Researcher: The target is a Panacea domain-containing protein from Demequina, possibly just one domain of it. The site is mostly helical, and the binder is a nanobody.

Target: MTDARDFDVAQRIYQKLGWVDSWKLQKLTYYAQAWSLAWTGRPIFADRLEAWADGPVAPTLFRVNKYGRDHIHDTRLPDADISRLEPNALAIVDEVVRFYGEFDKPALVNLTHGERPWRAAYQRGKNSLIESVDMYRFYSELAEIGGAVPSRPAMSVDVVNDDVFDAAFEAELPRWTRTLERLAQ

Starting nanobody: QVQLQESGGGLVQAGGSLRLSCAASGRGFSDYVMGWFRQAPGKEREFVTAIGPRGGSTNYADSVKGRFTISRDNAKNTAYLQMNSLKPEDTAVYYCAGSLMLDGRIILEETYWGQGTQVTVSS

The two are predicted to dock like this:
Amino acid sequence: MTDARDFDVAQRIYQKLGWVDSWKLQKLTYYAQAWSLAWTGRPIFADRLEAWADGPVAPTLFRVNKYGRDHIHDTRLPDADISRLEPNALAIVDEVVRFYGEFDKPALVNLTHGERPWRAAYQRGKNSLIESVDMYRFYSELAEIGGAVPSRPAMSVDVVNDDVFDAAFEAELPRWTRTLERLAQ
Amino acid sequence: QVQLQESGGGLVQAGGSLRLSCAASGRGFSDYVMGWFRQAPGKEREFVTAIGPRGGSTNYADSVKGRFTISRDNAKNTAYLQMNSLKPEDTAVYYCAGSLMLDGRIILEETYWGQGTQVTVSS
Repeated sequence: MTDARDFDVAQRIYQKLGWVDSWKLQKLTYYAQAWSLAWTGRPIFADRLEAWADGPVAPTLFRVNKYGRDHIHDTRLPDADISRLEPNALAIVDEVVRFYGEFDKPALVNLTHGERPWRAAYQRGKNSLIESVDMYRFYSELAEIGGAVPSRPAMSVDVVNDDVFDAAFEAELPRWTRTLERLAQ
Repeated sequence: QVQLQESGGGLVQAGGSLRLSCAASGRGFSDYVMGWFRQAPGKEREFVTAIGPRGGSTNYADSVKGRFTISRDNAKNTAYLQMNSLKPEDTAVYYCAGSLMLDGRIILEETYWGQGTQVTVSS
């Protein structure tokens, strides 16, 4: 269950780095979600991520962070609440900040432009949804290949996480069973 | 990209046992729901059993409850179906299937099938 919002992630990023420009904030927020999907199979937030011309953008975060806040260097986002981030989400955000936080905006834009989740969505049309499955596939593969990627942080793997998987399975099973029988026709 | 390969099918007399294996290649096996479906000649493919991504939850079609057991070994990227007390009506091609579970939802577009293994139960 994700109560967290994209602007909660962004607020944690501000907490860790101080002010960063709004486009860099967007890319770091994107990478937090991307690596959460790759490492855990779960998003940090349910808010949309879209492929804009200058890379991935969370439109909800964009709207919250308007009026050119870059020029006043304001690090307080309206309605943000870091306490909605579970411990595993905090660990993921902190590692994303550690690894990507050294990149400037042009470097992050260039990096995301070279990655399939943004490219596939952008080819469908500007501002198209970046699919969570594309993020999962690409960053999982990147993690397996290795090289210049963030390191999976120590995260809780307690019984609660297994219970969440079991509950989701039971809830989804009727749809899965019926659909697979129909598709096999 | 995930590929599934079944093994362990064959001919067995009624009352006998077989164990099917479904070996997965590719990454992220522990994020997949795994299951077995079967298709008898002239019939539609039907659900037999499924197991959740972490192996803590299972479900069985009524026709196989108490006789079949699904399991998985995520370290070996393999799902298993132990079939006991086999009956002639269990004769079918058995297909392994897997679908990605992401964010508590099964991603039906990320569904993979094996090519099937024949199980024949003689009377």

Modeller: The structures and binding outcomes here all come from computation, not measurement. Numbering runs sequentially along each chain, with no antibody scheme.

Researcher: Take D31N/S99A. The binder's Asp31, in CDR1, hydrogen-bonds to target Tyr136, and Ser99, in CDR3, to target Trp176. Which binds more tightly, variant or starting design?

Modeller: Neither; the predictions look equivalent. Asn31 only grazes Tyr136, while Ala99 still rests on Trp176. Both hydrogen bonds seem dispensable, and the start remains our baseline.

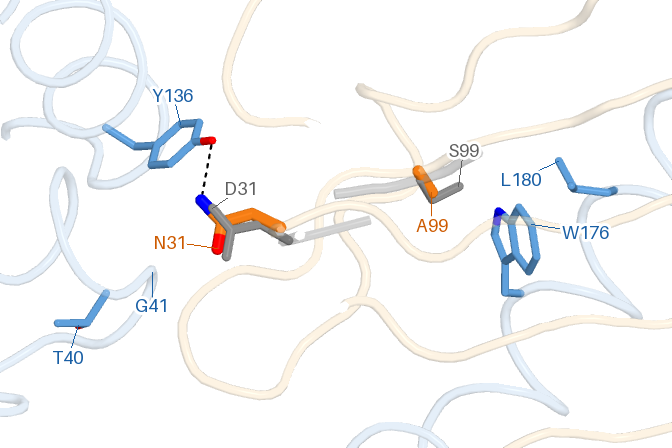
D31N/S99A near target Tyr136 and Trp176, with old side chains gray, new ones orange and target residues blue. Dashes in these pictures mark polar contacts in a single prediction; the text counts only contacts that most of the models share.

Researcher: Ala97, in CDR3, just brushes target Trp176 and Leu180. How would A97F change engagement?

Modeller: It weakens predicted engagement. Phe97 reaches both residues, but the binder's Phe37 loses Trp176. The added ring may crowd an existing fit.

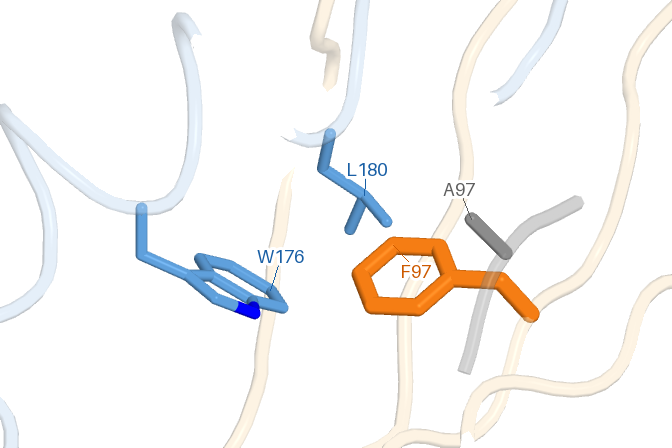
A97F beside target Trp176 and Leu180.

Researcher: In CDR1, Gly35 grazes target Trp176; in CDR3, Leu108 lies against Arg175, Trp176 and Thr179. Is binding lost with G35F/L108F?

Modeller: Yes, predicted binding declines sharply, and no reliable pose emerges. There may be too little room around Trp176, though either ring could be responsible.

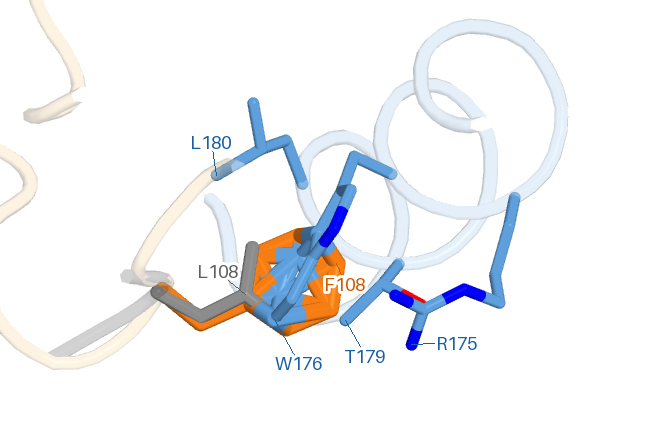
L108F with target Arg175, Trp176, Thr179 and Leu180.

Researcher: G104F/I106L alters CDR3. Gly104 skims target Ala168 and Glu172. Ile106 contacts Glu172 and Trp176, with backbone hydrogen bonds to Glu172 and Arg175. Does variant or baseline bind more tightly?

Modeller: The variant is predicted to, and becomes the baseline. Leu106 keeps the old contacts, while Phe104 settles against target Met1, Arg42, Val164, Phe165 and Ala168. Covering that largely nonpolar patch plausibly helps, although the swaps aren't separated.

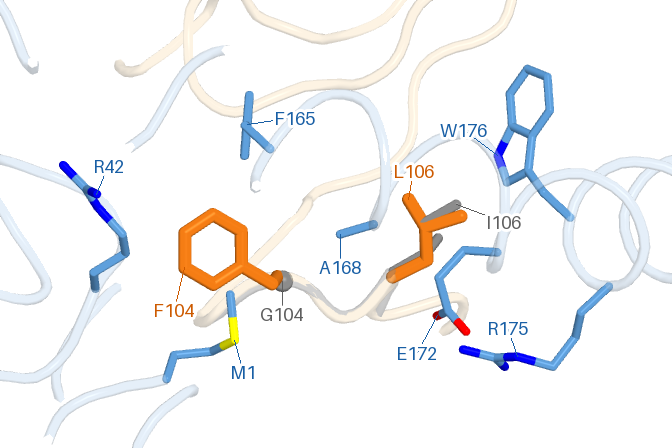
G104F/I106L with target Arg42, Phe165, Ala168, Glu172 and Trp176.

Researcher: Ser57, in CDR2, touches target Asp166 and Phe169 and hydrogen-bonds to Glu170. What would S57K do to engagement?

Modeller: Predicted engagement is about unchanged, so the baseline stays. Lys57 forms a salt bridge with Glu170, but the binder's Arg27 loses one with Glu141. Trading a hydrogen bond for a charge pair may yield little when both must shed water.

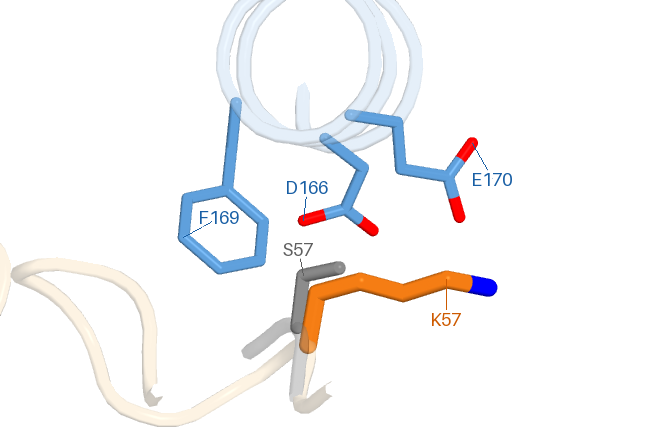
S57K near target Asp166, Phe169 and Glu170.

Researcher: Asn59, in CDR2, leans on target Leu173, and Phe104 covers its nonpolar patch. Is binding lost with N59G/F104M?

Modeller: No, it's preserved in the prediction, without displacing the baseline. Gly59 hardly reaches Leu173, which the binder's Phe47 now contacts. Met104 retains Val164, Phe165 and Ala168, suggesting that a flexible hydrophobic chain can replace the ring.

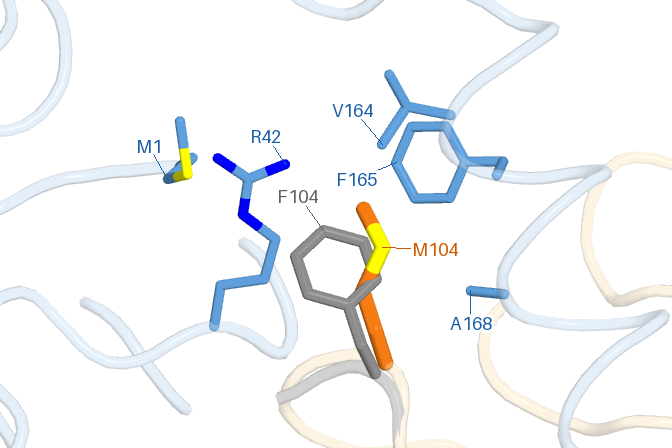
F104M with target Met1, Arg42, Val164, Phe165 and Ala168.

Researcher: Asp31 bonds to target Tyr136, while Glu110, in CDR3, touches Val133 and forms a salt bridge with Arg137. Compare D31G/E110I with the baseline: which holds more tightly?

Modeller: The baseline, by a wide predicted margin. Gly31 nearly loses Tyr136, and Ile110 touches Arg137 without pairing with its charge. Thinning both neighbouring contacts may be the cost, but neither swap is isolated.

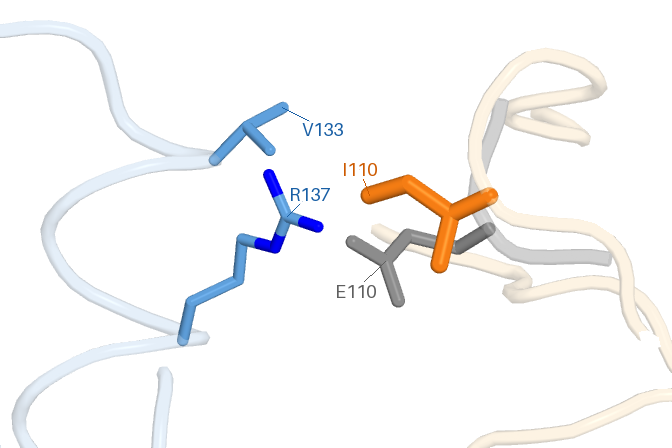
E110I beside target Val133 and Arg137.

Researcher: In CDR3, Leu106 sits against target Glu172 and Trp176, and Ile107 against Val133. How would L106R/I107L affect engagement?

Modeller: It greatly weakens predicted engagement, leaving no trustworthy pose. I suspect Arg106, which puts a long, positive chain in a hydrophobic residue's place near target Arg175, but this pair alone can't establish that.

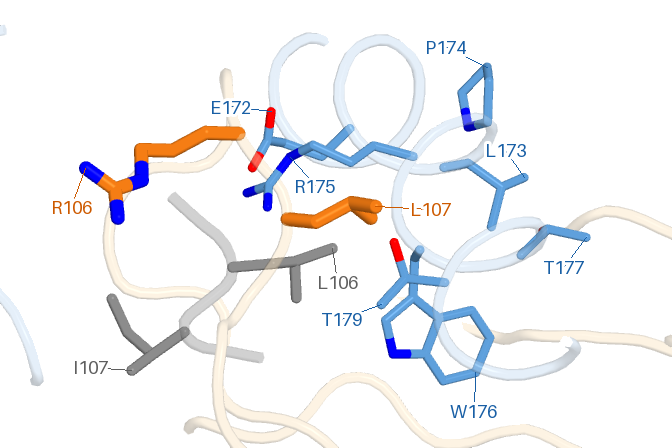
L106R/I107L laid onto the baseline's pose, near target Glu172, Arg175 and Trp176.

Researcher: Phe104 contacts the patch around target Phe165, and Leu106 meets Glu172 and Trp176. Is binding lost with F104Y/L106H?

Modeller: Yes, modelled binding falls steeply, with no dependable placement. Both swaps add polar groups that might be buried without partners; either could be the cause.

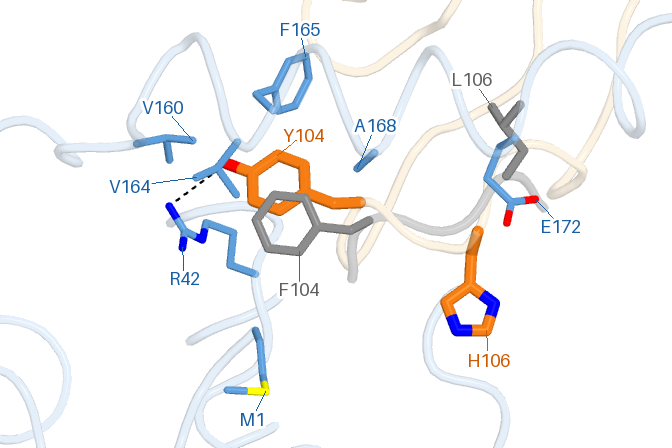
F104Y/L106H with target Arg42, Val164, Phe165, Ala168 and Glu172.

Researcher: Leu102, in CDR3, nestles among target Leu37, Gly41, Ser132, Val133 and Tyr136. Which is tighter, L102R or the baseline?

Modeller: The baseline is predicted to be far tighter, and the variant finds no convincing pose. That uncharged pocket probably suits compact leucine and offers nothing to offset arginine's charge.

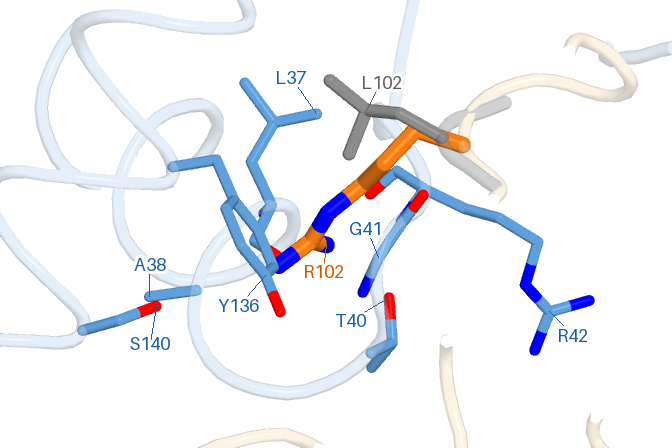
L102R laid onto the baseline's pose, near target Leu37, Gly41 and Tyr136.

Researcher: Asp31 hydrogen-bonds to target Tyr136, and Ile51, in CDR2, only grazes Phe169. How would D31N/I51F change engagement?

Modeller: It strengthens predicted engagement, and both swaps join the baseline. Asn31 stays against Tyr136, and Phe51 remains marginal to the interface. However, the binder's Pro53 gains Phe169, and Arg54 bonds to the backbone of target Thr40. Since D31N brought no gain alongside S99A, Phe51 may be reshaping CDR2, though that is unproven.

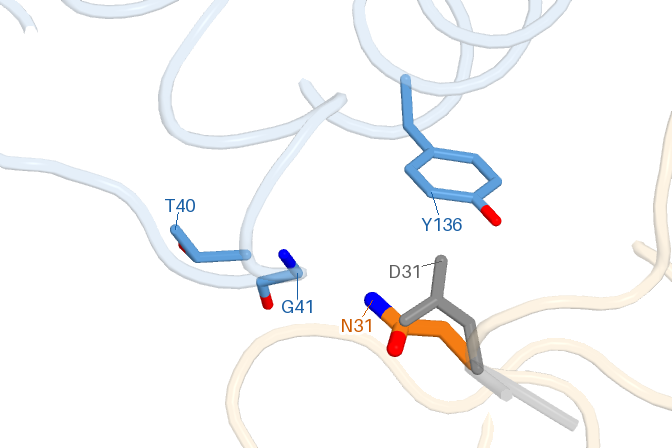
D31N near target Thr40, Gly41 and Tyr136.

Researcher: Ile107 rests on target Val133. Is binding lost with I107L alone?

Modeller: No, predicted binding holds about level, and the baseline keeps isoleucine. Leu107 makes only faint contact with Val133, so that contact seems minor. This also points to Arg106 as the trouble in L106R/I107L.

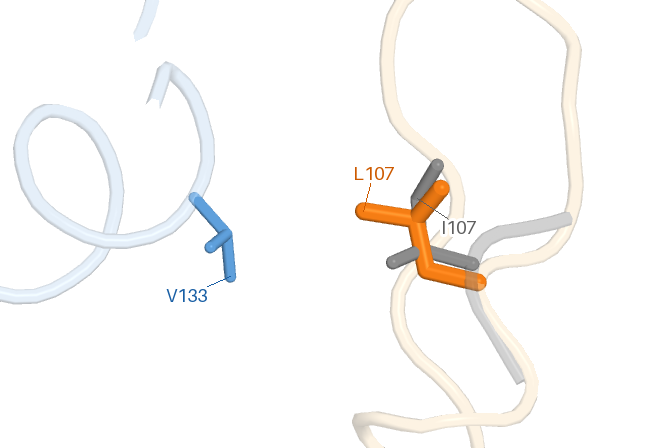
I107L beside target Val133.

Researcher: Arg27, in CDR1, now lies against target Arg137, like charge beside like. Glu110 pairs with that same arginine and touches Val133. Does R27D/E110D or the baseline bind more tightly?

Modeller: The baseline does, in the prediction. Asp110 keeps the salt bridge but loses Val133, and Asp27 merely brushes Tyr136. Shorter chains may cover too little surface, and target Glu141 and Glu144 could repel Asp27. The binder's Pro53 also loses contacts.

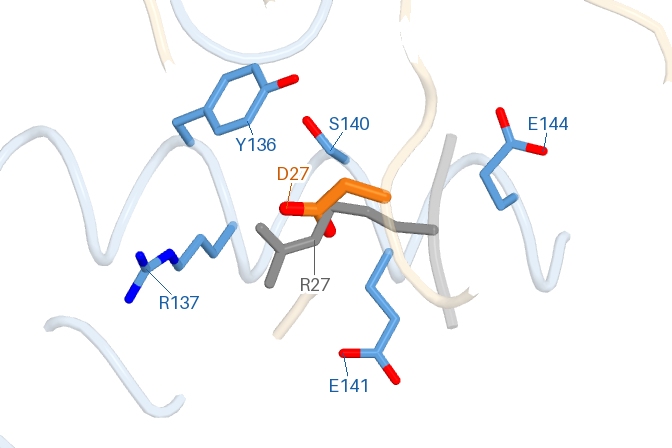
R27D with target Tyr136, Arg137, Glu141 and Glu144.

Researcher: Ser30, in CDR1, hydrogen-bonds through its backbone to target Tyr136. How would S30R alter engagement?

Modeller: It strengthens predicted engagement and enters the baseline. Yet Arg30 sits near the like charge of target Arg152, and Glu110 loses its salt bridge. The binder's Arg27 gains Ile145 and Leu100 gains Val133, but the contacts don't clearly explain the improvement.

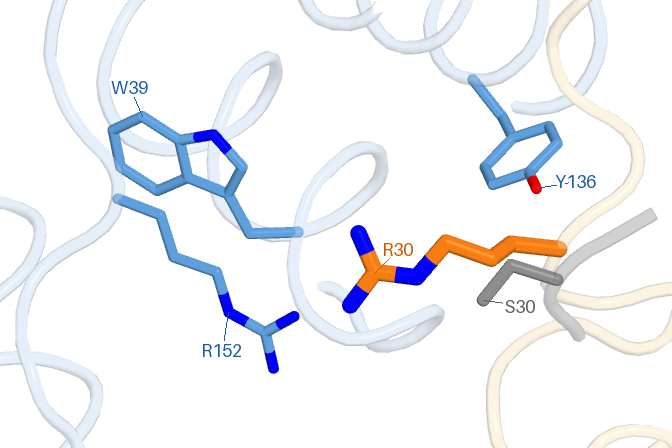
S30R near target Trp39, Tyr136 and Arg152.

Researcher: Gly56, in CDR2, makes a backbone hydrogen bond to target Asp166. Tyr112, at the end of CDR3, has no lasting target contact. Is binding lost with G56F/Y112Q?

Modeller: Yes, computed binding drops heavily. Phe56 loses steady contact, and Gln112 scarcely reaches target Arg137. Glycine may permit a turn that phenylalanine resists, although losing Tyr112 could also unsettle the nanobody.

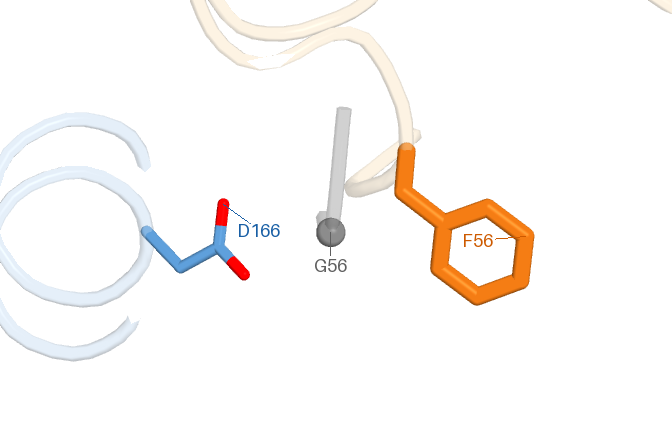
G56F beside target Asp166.

Researcher: Phe104 now touches target Arg42, Val164, Phe165 and Ala168. Compare F104K with the baseline: which binds more tightly?

Modeller: The baseline is predicted to. Lys104 retains only Ala168. Its charged tip probably suits neither the nonpolar patch nor nearby Arg42, supporting a hydrophobic residue here.

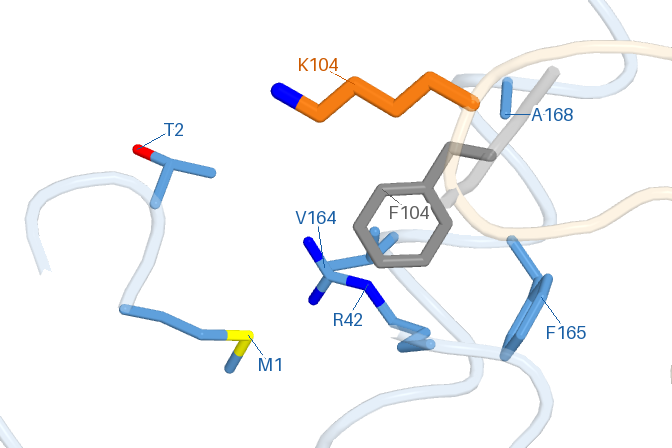
F104K with target Arg42, Val164, Phe165 and Ala168.

Researcher: Which design comes out best overall?

Modeller: The one carrying S30R/D31N/I51F/G104F/I106L. It is predicted to bind far better than the start, with a confidently modelled interface.

Final nanobody: QVQLQESGGGLVQAGGSLRLSCAASGRGFRNYVMGWFRQAPGKEREFVTAFGPRGGSTNYADSVKGRFTISRDNAKNTAYLQMNSLKPEDTAVYYCAGSLMLDFRLILEETYWGQGTQVTVSS

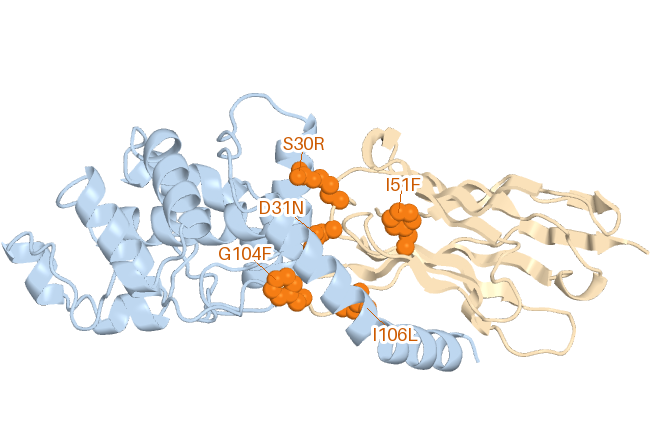
The final complex, with the target pale blue, the binder pale orange and side chains that differ from the start as orange spheres.

Researcher: So what does this target want from a binder?

Modeller: The predictions favor hydrophobic side chains that fit, especially in CDR3: Leu102 by target Val133 and Tyr136, phenylalanine or perhaps methionine at 104 over Val164, Phe165 and Ala168, and leucine or isoleucine at 106 against Trp176. The binder's Val33, Phe37, Phe47 and Ala50 also surround Trp176, while CDR2 meets Phe165, Phe169 and the adjacent acidic residues.

They also favor Arg30, for unclear reasons, and Asn31 together with Phe51. Gly56 is worth keeping, though its swap came paired. They disfavor positive charge at 102, 104 and probably 106, extra rings near Trp176 at 97 and possibly 35 or 108, and the paired aspartates at 27 and 110. Salt bridges are a poor guide by themselves: predicted binding can stay level when one forms and improve when one disappears.